# Mutating a nanobody against phosphinothricin N-acetyltransferase

The target, phosphinothricin N-acetyltransferase from the Terrabacteria group: METAVEIRMASLADAEEILKIYTPYVTDTAISFEYGVPSLEEFAGRIGRTLEKYPYLAAVEDGRIAGYAYASPFKERAAYGRAVETTVYLRQDCRGRGIGKIIYTALEEVLRKQNILNLNACIGYTDTPDGHLTNASERFHGRMGYKLVGHFTKCGYKFGRWYDMIWMEKLIGEHKKNPEPVISVTKLGDLSGILK

The starting nanobody: EVQLVESGGGLVQPGGSLRLSCAASGFTFSYYRMSWVRQAPGKGLEWVAVIGFFGWLTDYVDSVKGRFTISRDNAKKSLYLQMNSLRAEDTAVYYCARDRESAYRIGLESIGVRGQGTLVTVSS

The two are predicted to dock like this:
């Protein structure tokens, strides 16, 4: 029997635990291009803004958050409304155990119910992996069905080095002539088949 | 201990106005969506309005749109409902309510905690 991982909607009460997961990605890696760790108040605000329209999910194992994933607008103009950016982070001792696939799969199913059609991931990339960045995220997104669509050379500077950024894309629905309107996460029906 | 204490109810004539207040304590107020719900005499609970964490998102049951305004003051840990153009059908006990953990939908299913209520009577 494998340990059960439960996927649920995050709340702002989770912000402190989730920020502890995010912090080493800021301080120790070029996976996040942020230089400074945001305050708890700022980070909780980010979660709250997302939850007004989009899912923010927590993967829970043994009563602790093992990782989180969320969607945000791809671009602000209305014409982009069926495209999102997707993001996932795992607690570093929980990597390599399939949790990322579980939570990203749940995120994708919620986004399908919102009539979202395009998923985009913004990923740090380097031809010369170092102690701060490998291409593990690029490989993970490839396994999830994302495909490379853009490569920006040396556009991020951190730890005294220049890093690339890539965009990877996954299409999760049909681009019909008359597409369905996007449904806010707050207006969806019961998600108990996807979320706990 | 979570507490929600409503005030501002009373008797008012049709077409009048009232402003309800709710004082919150025992939790981080800005971390939760807040709602007003009501129960008319002899009827079940009805969701009335919701306001998001920082006041940006608001929504209302159709029967009160344009007449009621929900607001919050996170510094004072307070929730408000401005009720204008009151009708007899608005007669109810009004409850301040906080979302349960992990709530996402708007509506009664997301309510985890509510207060004792304040009575609003709209009568000639």
């Amino acid at each position: 029997m494998e340990t059960a991982v439960e996927i649920r909607m995050a709340s702002l009460a989770d912000a402190e635990e989730i920020l502890k997961i995010y912090t080493p990605y800021v301080t120790d890696t070029a996976i996040s291009f942020e230089y400074g760790v945001p305050s708890l108040e700022e980070f909780a605000g980010r979660i709250g803004r997302t939850l007004e329209k989009y899912p923010y999910l927590a993967a829970v194992e043994d009563g602790r958050i093992a990782g989180y994933a969320y969607a945000s607008p791809f671009k602000e103009r209305a014409a982009y409304g069926r495209a999102v950016e997707t993001t996932v982070y795992l607690r570093q001792d929980c990597r390599g155990r399939g949790i990322g696939k579980i939570i990203y799969t749940a995120l994708e199913e919620v986004l399908r119910k919102q009539n979202i059609l395009n998923l985009n991931a913004c990923i740090g990339y380097t031809d010369t992996p170092d102690g701060h960045l490998t291409n593990a995220s690029e490989r993970f997104h490839g396994r999830m069905g994302y495909k490379l669509v853009g490569h920006f050379t040396k556009c991020g500077y951190k730890f005294g080095r220049w890093y690339d950024m890539i965009w990877m894309e996954k299409l999760i629905g049909e681009h019909k002539k008359n597409p369905e309107p996007v449904i806010s996460v707050t207006k969806l029906g019961d998600l108990s088949g996807i979320l706990k | 201990e979570v507490q929600l204490v409503e005030s501002g109810g009373g008797l008012v004539q049709p077409g009048g106005s009232l402003r309800l207040s709710c004082a919150a304590s025992g939790f981080t107020f800005s971390y939760y969506r807040m709602s007003w719900v009501r129960q008319a005499p002899g009827k079940g609970l009805e969701w009335v309005a919701v306001i998001g964490f920082f006041g940006w998102l608001t929504d209302y049951v159709d029967s009160v749109k344009g007449r009621f305004t929900i607001s919050r003051d996170n510094a004072k840990k307070s929730l408000y409902l401005q009720m204008n153009s009151l009708r007899a059908e608005d007669t109810a006990v009004y409850y301040c309510a906080r979302d349960r953990e992990s709530a996402y939908r708007i509506g009664l299913e997301s309510i985890g905690v509510r207060g004792q209520g304040t009575l609003v009577t709209v009568s000639s």

The site spans three stretches of the target: R8 to D14, running from a strand into a helix; a helical face from L40 to E52; and a loop from V185 to S192. Residues are numbered sequentially along each chain, without an antibody numbering scheme. Every structure, gain, loss and tie here is computed rather than measured.

## Design 1

Q: What does Y31I + S102T do to the starting nanobody?

A: It brings a large predicted loss. Originally, Y31 in CDR1 rests against target L12 and A13, while S102 in CDR3 hydrogen-bonds to the target's M9 backbone. With two beta-branched replacements, the nanobody has no reliable placement, and neither mutation can be blamed alone.

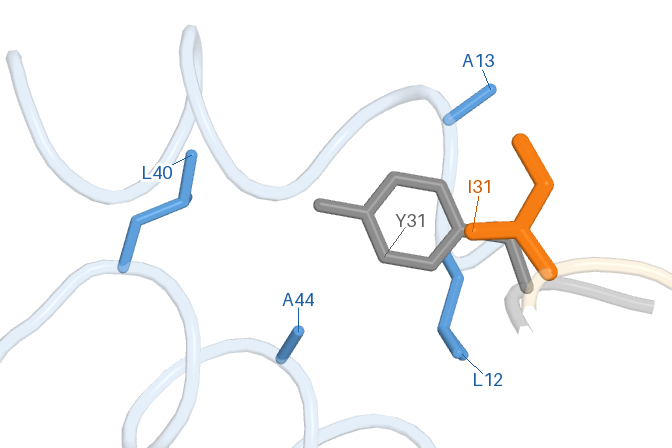
Y31I near target L12, A13 and A44, with the old side chain gray, the new one orange and target residues blue. Only one of the repeated predictions is pictured each time, with dashes for its possible hydrogen bonds; a bond that most other predictions lack is treated as absent in the text.

## Design 2

Q: How does Y104I + I106Q fare in CDR3?

A: It scores far below the start. Y104 lies against target M9 and L191 and hydrogen-bonds to the L191 backbone, while I106 touches target T186 and shares a backbone hydrogen bond with it. The pair gives up an aromatic ring and some hydrophobic surface, and no convincing complex emerges.

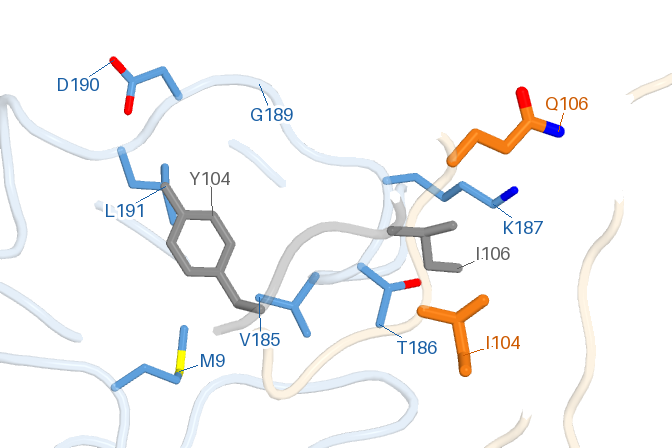
Y104I + I106Q overlaid on the earlier pose, near target M9, T186 and L191.

## Design 3

Q: What happens with F53S in CDR2?

A: The predicted loss is large. The F53 ring covers target L12, G48 and L51, bridging two helices. Small, polar serine probably cannot fill this hydrophobic patch, and the nanobody's position becomes uncertain.

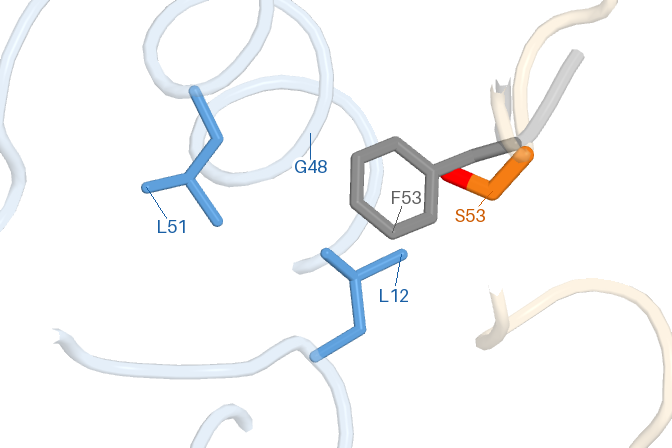
F53S overlaid on the earlier pose, near target L12, G48 and L51.

## Design 4

Q: What comes of I106L, which moves a side-chain branch?

A: It gives a predicted gain and becomes the working design. Leucine keeps the backbone hydrogen bond and packing with target T186, and also reaches K187. Branching farther from the backbone may fit this loop better.

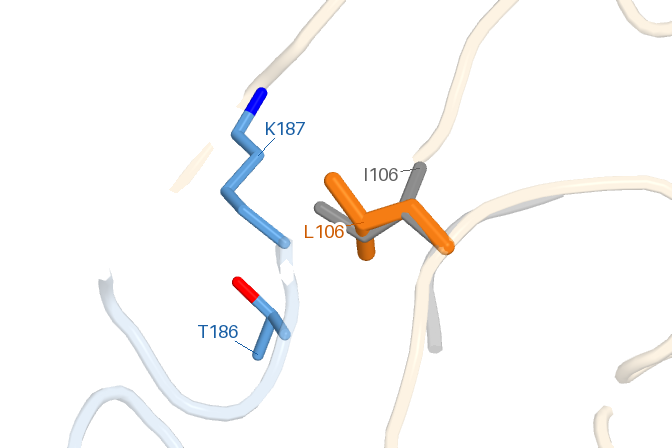
I106L beside target T186 and K187.

## Design 5

Q: With L106 in place, what does S102N do?

A: It scores far below the working design. Asparagine keeps the hydrogen bond to the target's M9 backbone and adds contact with R8, while binder R105 stops packing against target D190. These modest shifts do not explain so large a drop.

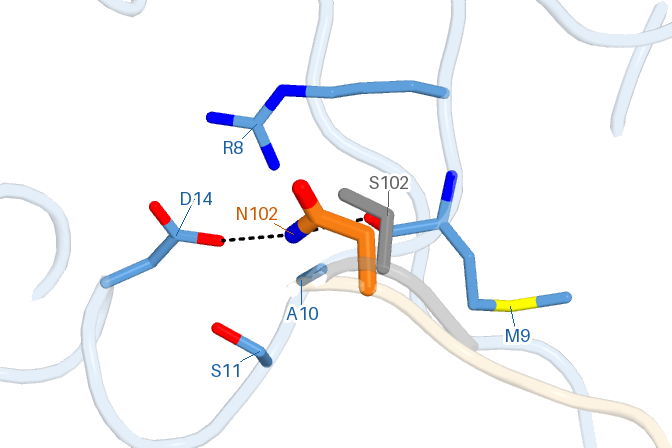
S102N beside target R8, M9 and S11.

## Design 6

Q: How does E101N in CDR3 compare?

A: It produces a large predicted loss. E101 hydrogen-bonds to target S11, whereas the mutant cannot be placed with confidence. Asparagine is shorter and still polar, so it may neither reach that partner nor pack well.

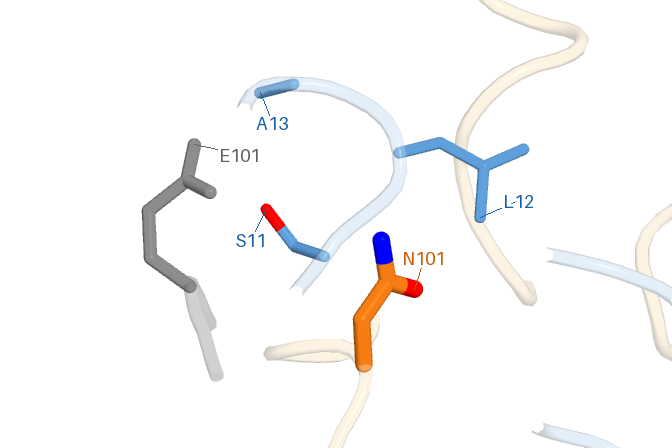
E101N overlaid on the earlier pose, near target S11, L12 and A13.

## Design 7

Q: What about two larger side chains, S102R + L106F?

A: Together they score far below the working design. R102 gives up the bond to the target's M9 backbone and lies against R8, bringing two positive charges close. F106 retains both interactions with target T186 but misses K187. Repulsion is a plausible cause, though the mutations are not tested separately.

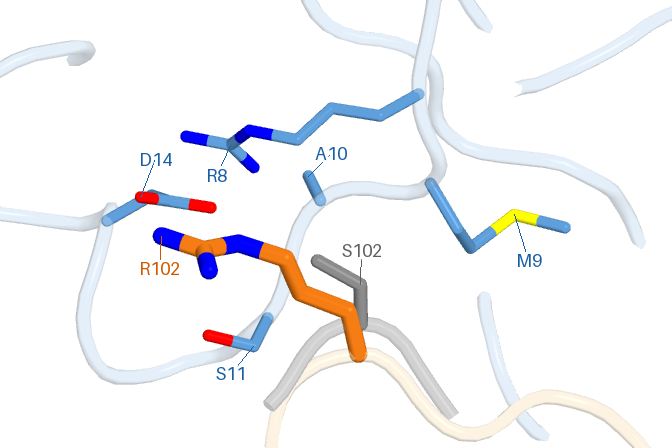
S102R beside target R8 and M9.

## Design 8

Q: What is the effect of E101F?

A: A large predicted loss follows. Phenylalanine cannot make glutamate's hydrogen bond to target S11, and its rigid ring may be too bulky here. The modelled complex is too uncertain to show new contacts.

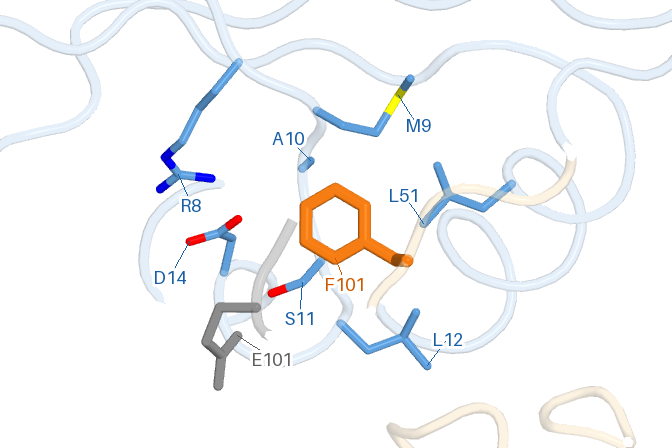
E101F overlaid on the earlier pose, near target M9, S11 and D14.

## Design 9

Q: Where does Y104S land?

A: It scores far below the working design. Serine keeps a hydroxyl but lacks the ring that lies against target M9 and L191, and no dependable pose results. Tyrosine's surface and reach both seem likely to matter.

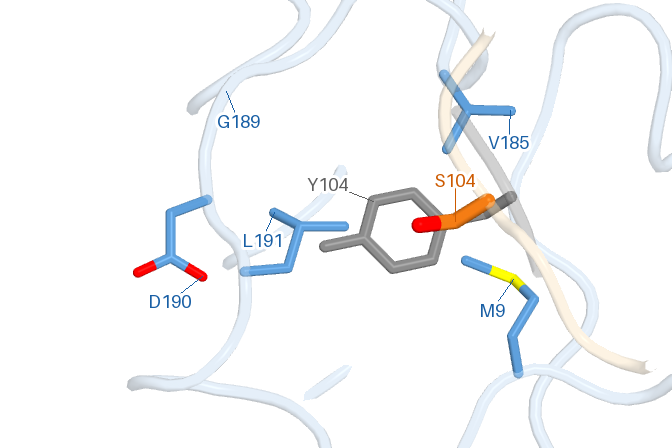
Y104S beside target M9 and L191.

## Design 10

Q: How does S102I turn out?

A: The result is a large predicted loss. A small polar residue bonded to the target's M9 backbone gives way to a branched hydrocarbon, leaving the docking unresolved. Isoleucine may crowd that backbone while offering it no side-chain hydrogen bond.

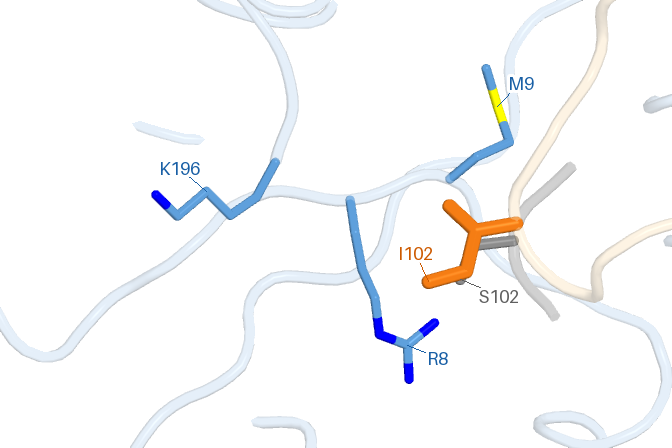
S102I overlaid on the earlier pose, near target R8 and M9.

## Design 11

Q: What does Y31V change?

A: The nanobody scores far below the working design. There, Y31 spans target L12, A13 and A44, but with valine no clear arrangement appears. Valine is probably too short to cover those helices, despite being hydrophobic.

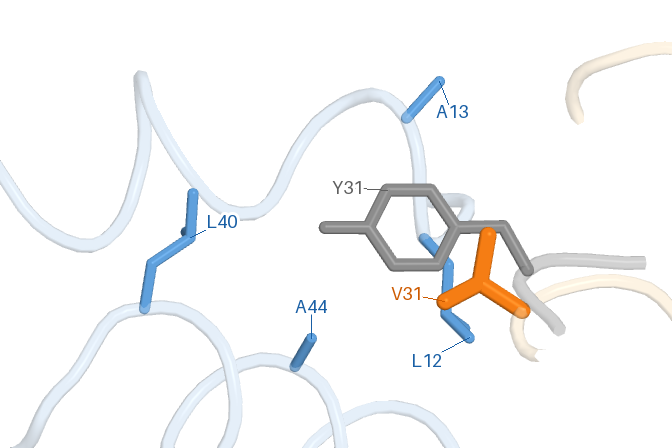
Y31V beside target L12, A13 and A44.

## Design 12

Q: How does F54M fare in CDR2?

A: It gives a predicted loss. F54 lies over target G45, G48 and E52, while methionine makes no lasting contact. Elsewhere, target G189 gains a backbone hydrogen bond from binder Y104 and loses contact with binder R105. The glycines leave a flat stretch of helix that may suit a ring better than a flexible chain.

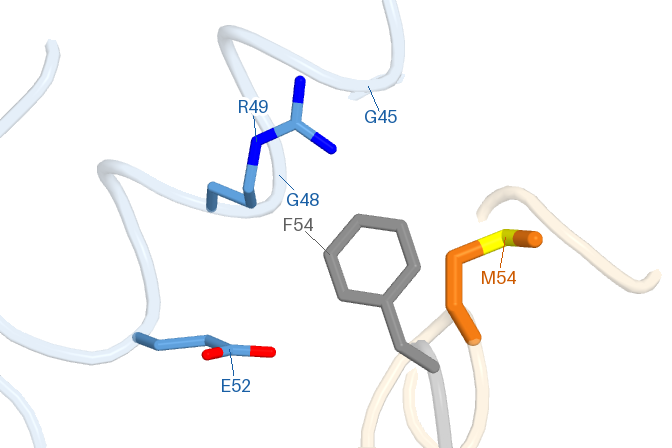
F54M beside target G45, G48 and E52.

## Design 13

Q: What happens when F54R + L57R adds positive charge to CDR2?

A: The predicted loss is large. Both original residues touch target E52, which arginine could in principle pair with, yet the mutant finds no trustworthy position. Losing the ring or approaching target R49 might contribute.

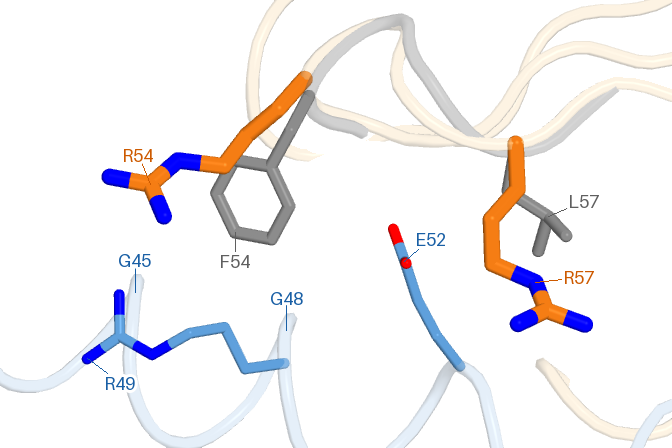
F54R + L57R overlaid on the earlier pose, near target G45, G48, R49 and E52.

## Design 14

Q: And W56Y + L57H, in the same loop?

A: This pair scores below the working design. W56 and L57 both touch target E52 beforehand. Afterward, H57 keeps that contact and adds a hydrogen bond, while Y56 has no consistent partner. The new bond may not make up for the lost tryptophan packing.

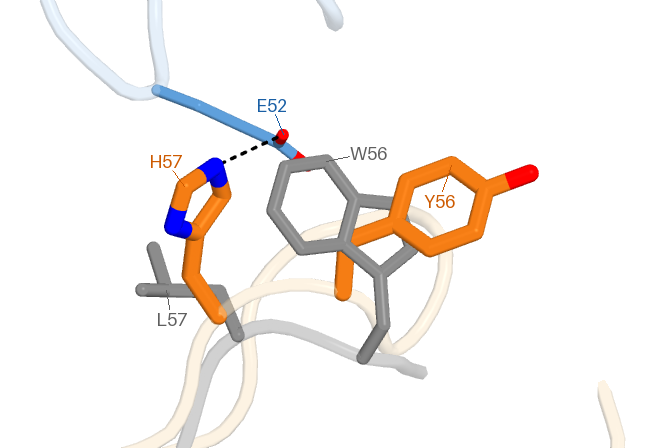
W56Y + L57H beside target E52.

## Design 15

Q: What does D99Y + S102N do in CDR3?

A: It yields a predicted gain, and both mutations join I106L in the working design. Position 99 has no stable target contact before or after, and N102 keeps the bond to the target's M9 backbone. Binder E101 gains packing against target S11 and A13, while L106 loses its backbone bond to target T186.

S102N alone is a large predicted loss in design 5, so D99Y makes the difference when asparagine is present, perhaps by reshaping CDR3. Its effect alone is untested.

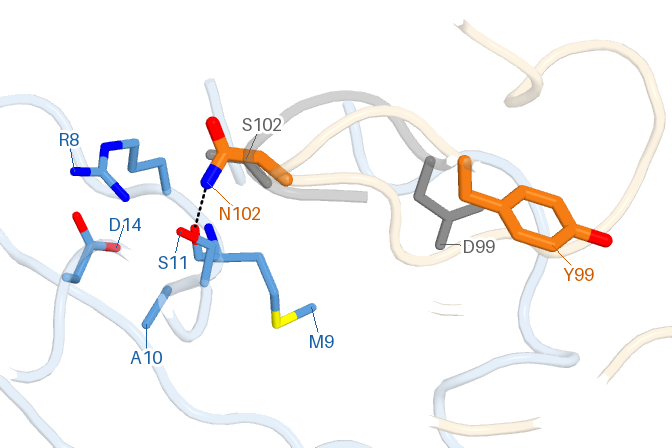
D99Y + S102N, with target R8, M9 and S11.

## Design 16

Q: On this background, how does E101L compare?

A: It scores about level with the working design, so E101 stays. Leucine loses the hydrogen bond to target S11, keeps the packing on S11 and A13, and removes a negative charge near target D14. New hydrogen bonds, from binder N102 to target S11 and binder Y104 to target D190, may help balance the exchange.

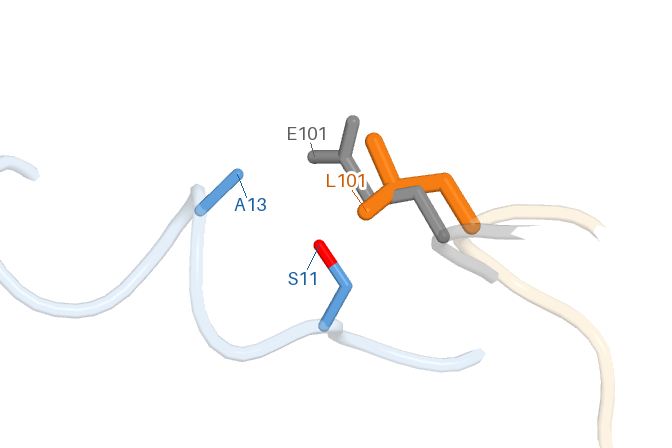
E101L beside target S11 and A13.

## Design 17

Q: What comes of R33N + L106H?

A: It causes a large predicted loss. In the working design, R33 in CDR1 hydrogen-bonds to the target's L51 backbone, and L106 rests on target T186. The mutant's placement is unreliable, and asparagine's shorter reach, histidine's polarity or both could be responsible.

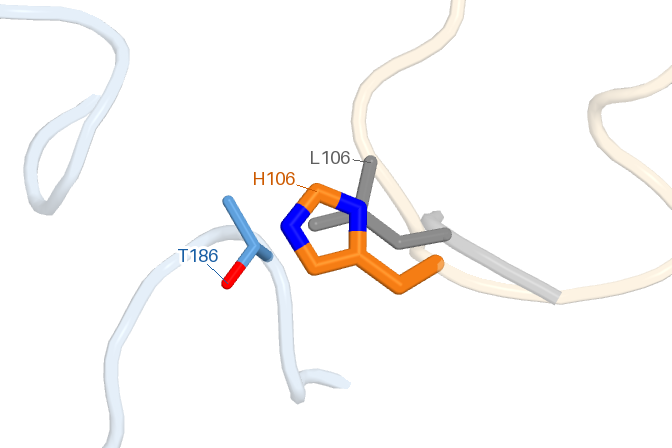
L106H beside target T186.

## What this target wants from a binder

The best design is design 15, carrying D99Y + S102N + I106L: EVQLVESGGGLVQPGGSLRLSCAASGFTFSYYRMSWVRQAPGKGLEWVAVIGFFGWLTDYVDSVKGRFTISRDNAKKSLYLQMNSLRAEDTAVYYCARYRENAYRLGLESIGVRGQGTLVTVSS

It scores far above the start, and its predicted interface is moderately confident.

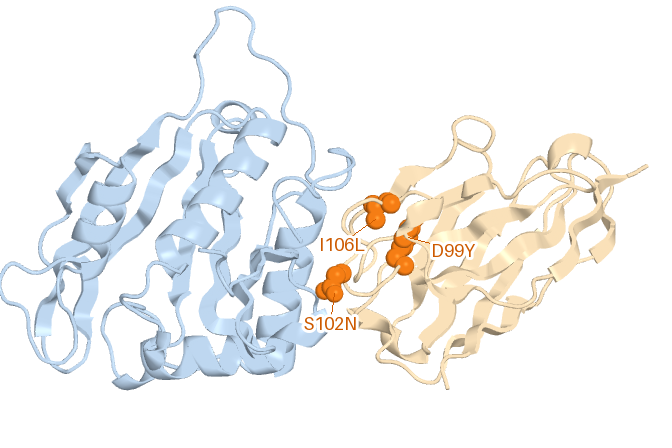
The final complex, with the target pale blue, the binder pale orange and side chains that differ from the start as orange spheres.

The predictions favor aromatic rings at four binder positions: Y31 over target L12, A13 and A44; F53 over L12, G48 and L51; F54 over the helical glycines; and Y104 against M9 and L191. Every design that removes one of these rings brings a predicted loss.

Around them, the modelled interface uses binder R33 to reach the target's L51 backbone, D59 to form a salt bridge with target K187, and R105 to lie against target G189 and D190. Leucine is preferred to isoleucine at binder position 106, beside target T186.

The rest of CDR3 appears to depend on context. Position 102 favors a small polar side chain that bonds to the target's M9 backbone: serine, or asparagine when Y99 accompanies it. Position 101 accepts glutamate or leucine on the final background, while asparagine and phenylalanine fare poorly on the earlier one. The predictions argue against a bulky or hydrophobic residue at 102 and, less firmly because those mutations come in pairs, against positive charge near target R8 or R49.